The target was a hydrolase from the Terrabacteria group.

Target sequence: MDGRLPTGLRAVVFDVGETLVDESRMWAELAREAGTTPFALMGMLGALIERDEDHRHVWQRLGASAPAAMPPVSRDDLYPDALDCLRAARAAGFVVGIAGNQPAATAAGLRSLGFGVDFVASSAEWQVSKPSPVFFERVVRASGVRPHEVLYVGDRLDNDVLPARAAGLRAAFLRRGPWGHIHASRPEASAADVWLNSLDELAEQFADTDEDRTSYR

Starting nanobody (both chains are numbered sequentially): QVQLQESGGGLVQAGGSLTLSCAVSGLNLDLYVIGWFRQAPGKEREFVAAIRGLSGRTYYTDSVKGRFTISRDNAKNTVFLQMNSLKPEDTAVYYCAASTTLGGITDGWEDYVAYWGQGTQVTVSS

In silico complex, binder last:
């Protein structure tokens, strides 16, 4: 990665799905519960994402009933680089948060995993979801800093990058998972401040911004 | 402050044409999808057409494909809906809308809309 973090950042806030959490297991369970295969589900999901159609229509498109809820996140679902990136952000002195479109139980589960971040929040607890500007106002308030001092990290242009930038935050676009790979070719990807293929790339940038590199606090 | 200001509505005979305009102020079009919804008397508001401000990628509901064209003029921060071959069933109040996402083309993305215009009446007489 050739990019640099924007100057003046004081907080980094991470999305959950396909940013910190590999949702592969959870989507496979949803497919089986709905009476379809993971392969059929992921194929249809990709088609909806490419068309800019709401991914929740996937069940109707497959002739299936929508499952009641996403399965709980487990520690084994974390992407291999997730914890190291969170630790690197804290070591660099950022306020670190996790906030996304999730049920309250997911936020509670993430808190119990002990990431050592400054806050964990969900759209269910805040009663507002992405891409609402109000969601990003809550992110800024929870961070305790100004909007342009917050980097929001996510995998979707439509729910993460574009609305964060519209609300005055800085945005990192993580090009992984189905949204990240499909959205990577869109002209709107130019709205991001940083483009990533992994959280390891972001973690390297946090090490470069450590103002006291000669001291281990 | 964000403002969406529609114009161009009016009365037209079936088979005729109208151009609606939506003048946008207070937001960066490159970050937004600008679109049109319509609501006929006694009916739910429905999606008509949308355009991404940066890429110009367009979306249309099936009933208007081939008759309506959405376009943008980024220099004027304005989105246009050219409506040709108008039918009486096109009669409605037409609303301009702005969002960062489409949400769902077939279900209408009005739940994802950040800003609405006031609406402009289009009446198509037979």
């Amino acid at each position: 990665m050739d990019g640099r973090l924007p100057t003046g950042l004081r907080a980094v806030v991470f999305d959950v799905g396909e940013t910190l959490v590999d949702e592969s297991r959870m989507w496979a369970e949803l497919a089986r519960e709905a009476g379809t295969t993971p392969f059929a589900l992921m194929g249809m999901l990709g088609a909806l994402i490419e068309r800019d159609e709401d991914h929740r229509h996937v069940w109707q498109r497959l002739g299936a009933s929508a499952p009641a809820a996403m399965p709980p996140v487990s520690r084994d679902d974390l992407y291999p680089d997730a914890l190291d990136c969170l630790r690197a952000a804290r070591a660099a002195g950022f306020v670190v948060g996790i906030a996304g479109n999730q049920p309250a139980a997911t936020a509670a589960g993430l808190r119990s995993l002990g990431f050592g971040v400054d806050f964990v929040a969900s759209s269910a607890e805040w009663q507002v979801s992405k891409p609402s500007p109000v969601f990003f106002e809550r992110v800024v308030r929870a961070s305790g800093v100004r909007p342009h001092e917050v980097l929001y990290v996510g995998d979707r242009l439509d729910n993460d990058v574009l609305p964060a930038r519209a609300a005055g935050l800085r945005a990192a676009f993580l090009r992984r998972g189905p949204w990240g790979h499909i959205h990577a070719s869109r002209p709107e990807a130019s709205a991001a401040d940083v483009w990533l293929n992994s959280l390891d790339e972001l973690a390297e940038q946090f090490a470069d911004t450590d103002e006291d590199r000669t001291s281990y606090r | 402050q964000v403002q969406l200001q529609e114009s161009g509505g009016g009365l037209v005979q079936a088979g005729g044409s109208l151009t609606l305009s939506c003048a946008v102020s207070g937001l960066n079009l490159d970050l937004y999808v600008i679109g049109w919804f319509r609501q006929a008397p006694g009916k739910e508001r429905e999606f008509v057409a949308a355009i991404r401000g940066l890429s110009g990628r367009t979306y249309y509901t099936d009933s208007v494909k081939g008759r309506f064209t959405i376009s943008r003029d980024n220099a004027k921060n304005t989105v246009f809906l050219q409506m040709n071959s108008l039918k009486p069933e096109d009669t409605a109040v037409y609303y301009c809308a702005a969002s960062t996402t489409l949400g769902g083309i077939t279900d209408g993305w009005e739940d994802y809309v950040a800003y609405w215009g006031q609406g402009t009446q289009v009446t198509v007489s037979s």

All structures and effects on binding were computed predictions, not measurements.

## Round 1: D107I

Binder D107, in CDR3, lay against target H57. With D107I, the complex was predicted to form less readily. The isoleucine kept no stable contact, suggesting that a small polar residue suited this histidine better. The starting design remained the running best.

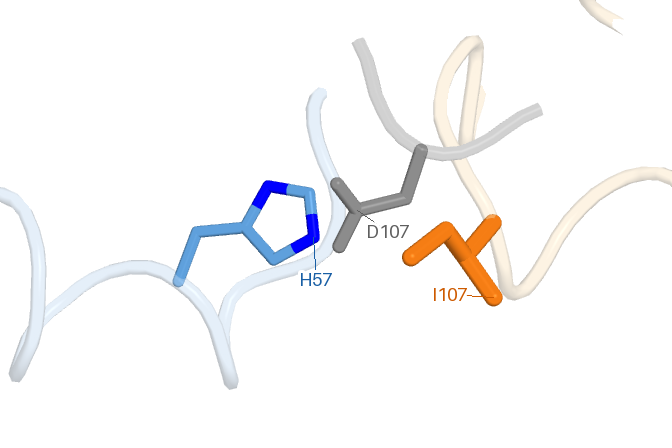
D107I beside target H57, with the old side chain gray, the new one orange and target residues blue. Throughout, dashed lines are the polar contacts of just the one model drawn; only those that persist from model to model count as bonds in the text.

## Round 2: R52T, G103L

Binder R52, in CDR2, formed a salt bridge with target D52 near the like-charged target R186, while G103 in CDR3 had no stable contact. The substitutions greatly loosened the predicted grip and were dropped. The binder could not be placed reliably. Losing the salt bridge or crowding the glycine's turn could each have been responsible.

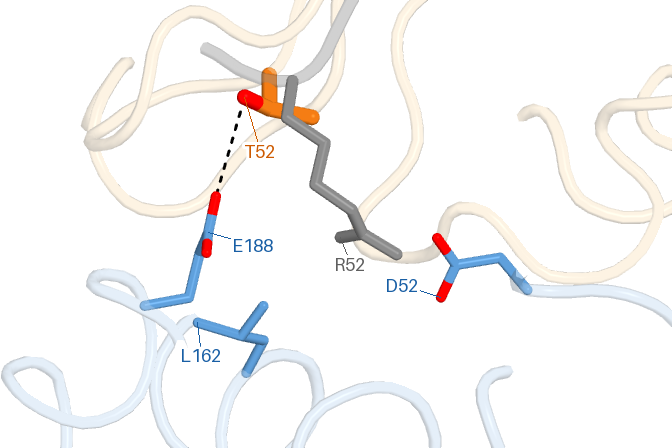
R52T with target D52, L162 and E188.

## Round 3: T101R, Y112W

In CDR3, T101 grazed target P131 and D158, while Y112 hydrogen-bonded to target R56 and rested on P131. Together, T101R and Y112W made for a better predicted binder, which became the running best.

R101 formed a salt bridge with target D158 and a hydrogen bond to N159, despite the nearby positive R156. W112 kept P131 but lost the bond to R56. The backbone of binder L102 and G103 now bonded to target D158, and binder Y115 met target P133, although binder S55 lost its bond to target E188. Anchoring around D158 probably helped, but neither substitution was tested alone.

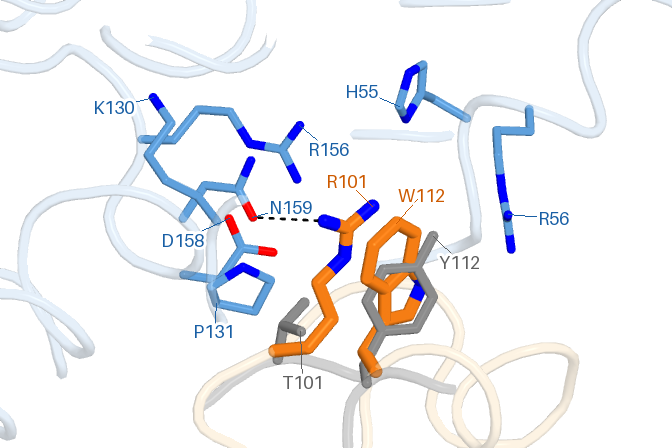
T101R and Y112W with target R56, P131, R156, D158 and N159.

## Round 4: L102Y

Binder L102 touched target D158, L162 and E188, with a backbone hydrogen bond to D158. The model indicated improved binding for L102Y, which joined the running best.

Tyrosine kept those contacts, reached target D52, L157 and H183, and hydrogen-bonded to H183. The larger ring probably filled this site more completely, outweighing a lost bond from binder T100 to the target D158 backbone.

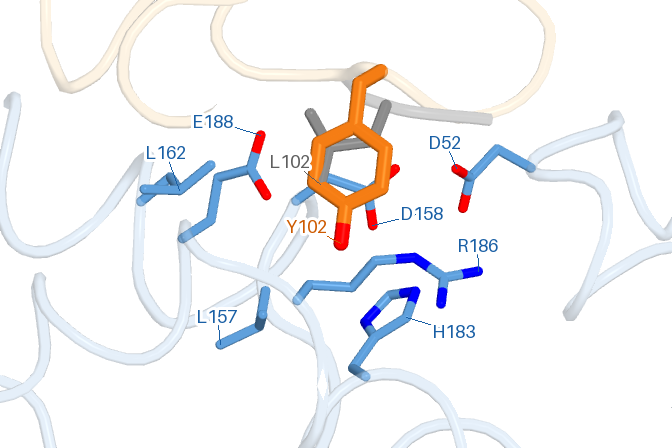
L102Y among target D52, L157, D158, L162, H183 and E188.

## Round 5: S55T, Y115N

Binder S55 (CDR2) and Y115 (CDR3) rested on target P187 and P133, respectively. After S55T and Y115N, the binder was expected to bind far more loosely, so neither was kept.

T55 still touched P187, but N115 lost hold of P133, and binder Y102 lost its bond to target H183. Removing an aromatic ring from against a proline was a plausible cost, though the threonine could also have contributed.

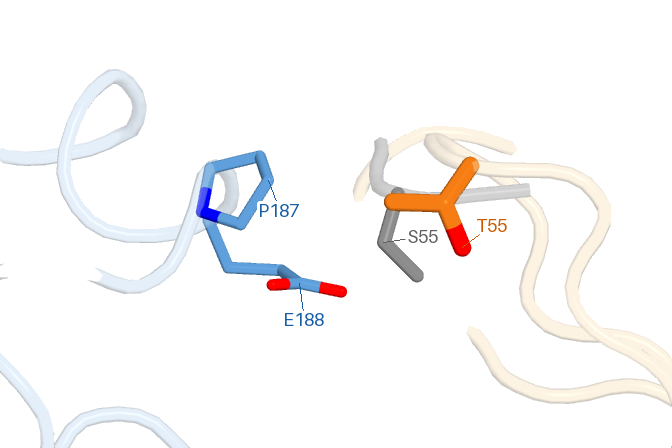
S55T beside target P187 and E188.

## Round 6: S55Y, T100I

Binder S55 touched target P187, and T100 in CDR3 touched target L162 and P163. The predicted call on S55Y with T100I was far worse, and the running best stood. No trustworthy binding arrangement emerged. Both side chains grew, so crowding was possible at either site.

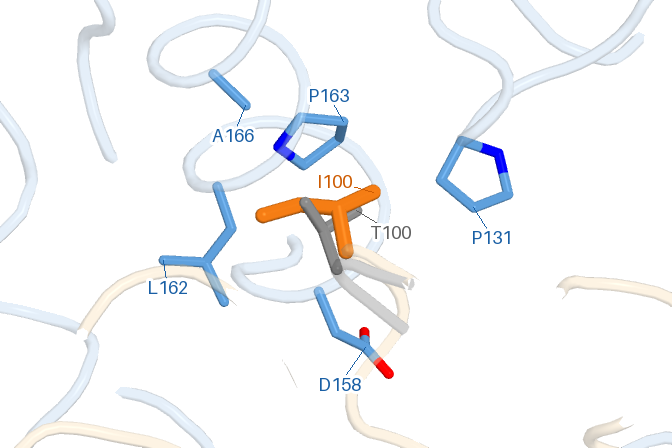
T100I laid onto the earlier design's pose, near target D158, L162 and P163.

## Round 7: R101K, Y115M

Binder R101 lay along target D158 and hydrogen-bonded to N159, while Y115 covered target P133. With R101K and Y115M, the complex was predicted to form far less readily, and both were discarded.

K101 touched target P131 instead of D158 and N159, yet stayed near the positive R156. M115 made no lasting contact, and binder Y102 again lost its bond to target H183. Lysine seemed unable to replace arginine's broad hydrogen-bonding group, but the loss at P133 confounded that reading.

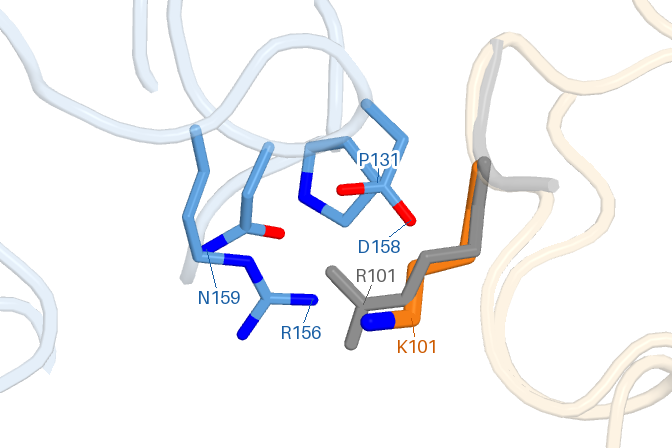
R101K with target P131, R156, D158 and N159.

## Round 8: L31V

Binder L31, in CDR1, lay against R165 and A166 on a target helix. L31V sharply weakened the modelled grip, so leucine stayed.

Valine touched target L162 instead. Binder T100 regained its bond to the target D158 backbone, but binder L54 lost contact with target E188. The shorter side chain apparently could not reach leucine's patch.

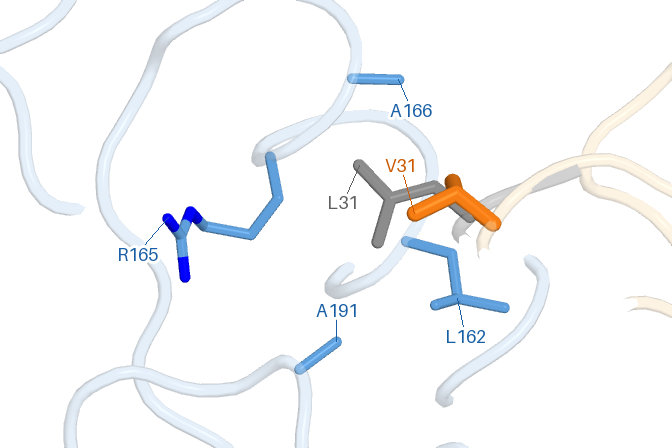
L31V near target L162, R165 and A166.

## Round 9: L31F, G104R

Binder L31 touched target R165 and A166, and G104 in CDR3 shared a backbone-to-backbone hydrogen bond with target D52. L31F and G104R made for a far worse predicted binder and were not carried forward.

F31 kept leucine's contacts and added target A191, while R104 preserved the backbone bond. Binder S55 and Y59 gained hydrogen bonds, but binder R57 moved near the like-charged target R186, G103 lost its bond to target D158, and Y115 left target P133. A disturbed CDR3 was possible, though the contacts did not clearly explain so large a drop.

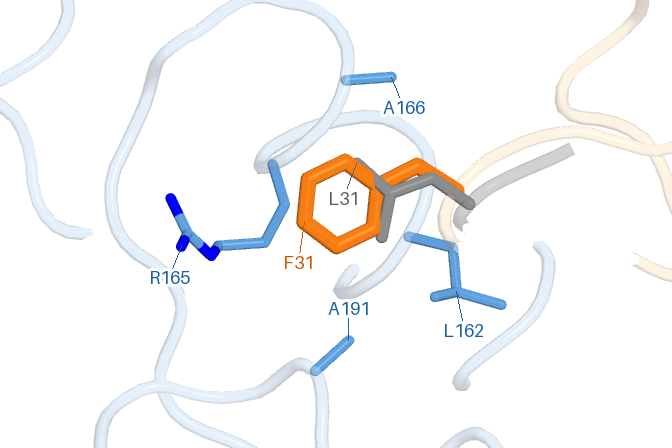
L31F near target R165, A166 and A191.

## Round 10: Y102E

Binder Y102 filled the site lined by target D52, L157, D158, L162, H183 and E188. For Y102E, the model indicated severely impaired binding, and tyrosine was retained. The binder's placement became uncertain. Glutamate removed the ring and probably put a negative charge among the target's acidic side chains.

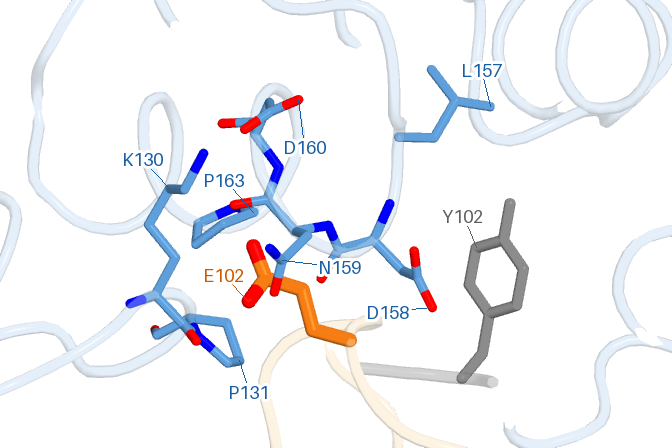
Y102E laid onto the earlier design's pose, near target L157, D158, N159 and D160.

## Round 11: R101L, Y102P

Binder R101 engaged target D158 and N159, and Y102 occupied the adjoining site, bonding to the target through its backbone and hydroxyl. After R101L and Y102P, binding was expected to be much looser, and the running best was unchanged.

L101 touched target P131 and D158 without bonding to N159. P102 reached only target D52 and D158 and, having no backbone NH, could not donate a hydrogen bond. Binder R52 also lost its salt bridges to target D52 and E188. New bonds from binder S55 and R57 apparently could not offset these losses.

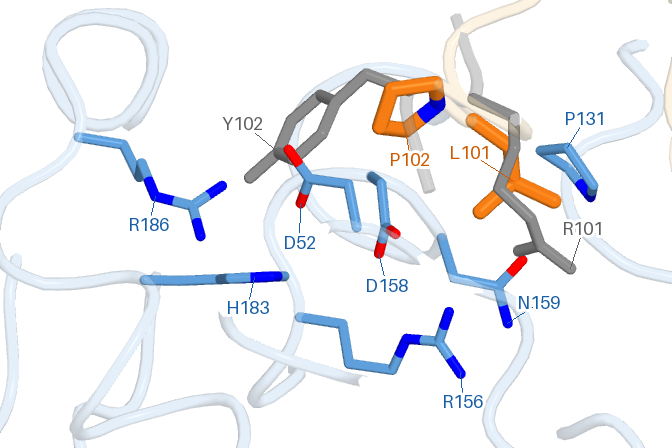
R101L and Y102P with target D52, P131, D158, N159 and H183.

## Round 12: S55D

Binder S55 sat against target P187. The predicted verdict on S55D was far worse, so serine remained.

Aspartate only brushed P187, and the binder shifted. Binder R101 gained a bond to the target D52 backbone, but binder R52 and R57 both lost their salt bridges to that residue. Repulsion from the neighbouring target E188 may have driven the movement.

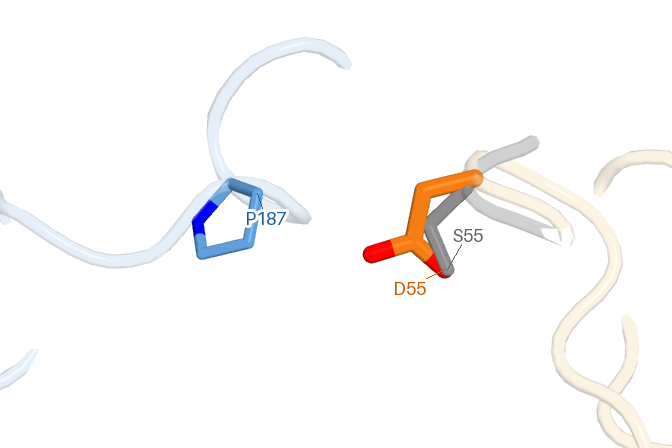
S55D near target P187, with the old binder laid onto the new pose.

## Round 13: Y102F, D111E

Binder Y102 filled its site and hydrogen-bonded to target H183, while D111 in CDR3 scarcely reached target R56. With Y102F and D111E, the complex was predicted to form more readily, and this design became the running best.

F102 kept the ring contacts and the backbone bond to target D158, so the hydroxyl's bond to H183 appeared dispensable. The longer E111 formed a salt bridge with R56. That offered a plausible source of the gain, though the substitutions were not separated.

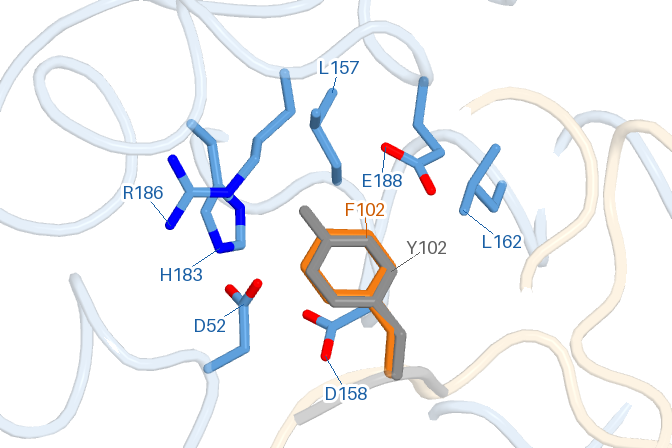
Y102F among target D52, L157, D158, L162, H183 and E188.

## Round 14: Y32K, R101Y

Binder Y32, in CDR1, touched target A166, and R101 held target D158 and N159 through a salt bridge and a hydrogen bond. Y32K and R101Y greatly loosened the predicted grip and were dropped. The model could not settle on a reliable complex. Losing arginine's bonds or placing lysine near the positive target R165 could each have contributed.

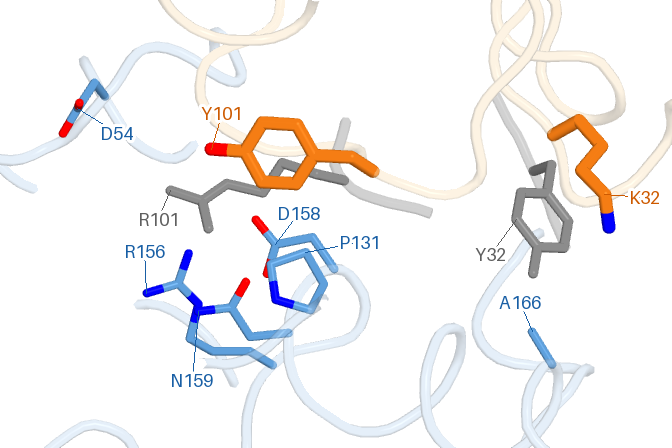
Y32K and R101Y with target P131, D158, N159 and A166.

## The final design

The overall best came from round 13. It carried T101R, L102F, D111E and Y112W and was predicted to bind far better than the start, with a confidently modelled interface.

Final sequence: QVQLQESGGGLVQAGGSLTLSCAVSGLNLDLYVIGWFRQAPGKEREFVAAIRGLSGRTYYTDSVKGRFTISRDNAKNTVFLQMNSLKPEDTAVYYCAASTRFGGITDGWEEWVAYWGQGTQVTVSS

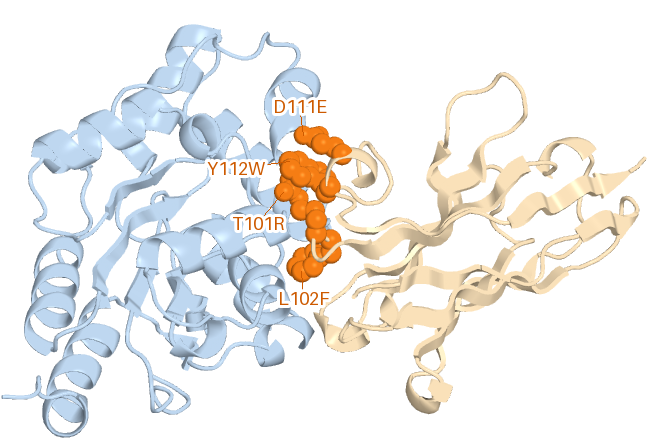
The whole final complex, with the target pale blue, the binder pale orange and side chains that differ from the start as orange spheres.

## What the predictions favored

The predictions favored a CDR3 anchored around target D158. That meant arginine at binder 101 to reach D158 and N159, and an aromatic ring at 102 against target L157, L162 and H183. The backbone of 102 and glycines 103 and 104 bonded to target D158 and D52. Further along, binder D107 met target H57, E111 paired with target R56, and the rings of W112 and Y115 covered target P131 and P133.

Outside CDR3, the favored design kept binder R52 and R57 paired with target D52, a small neutral S55 beside target P187 and E188, and leucine at 31 against target R165 and A166.

The clearest things to avoid, each tested alone, were negative charge at binder 55 or 102, shortening 31 to valine, and isoleucine at 107. Replacing binder Y32, R52, T100, R101, G103, G104 or Y115 also gave poor predictions, but only in paired substitutions, so their individual importance remained less certain.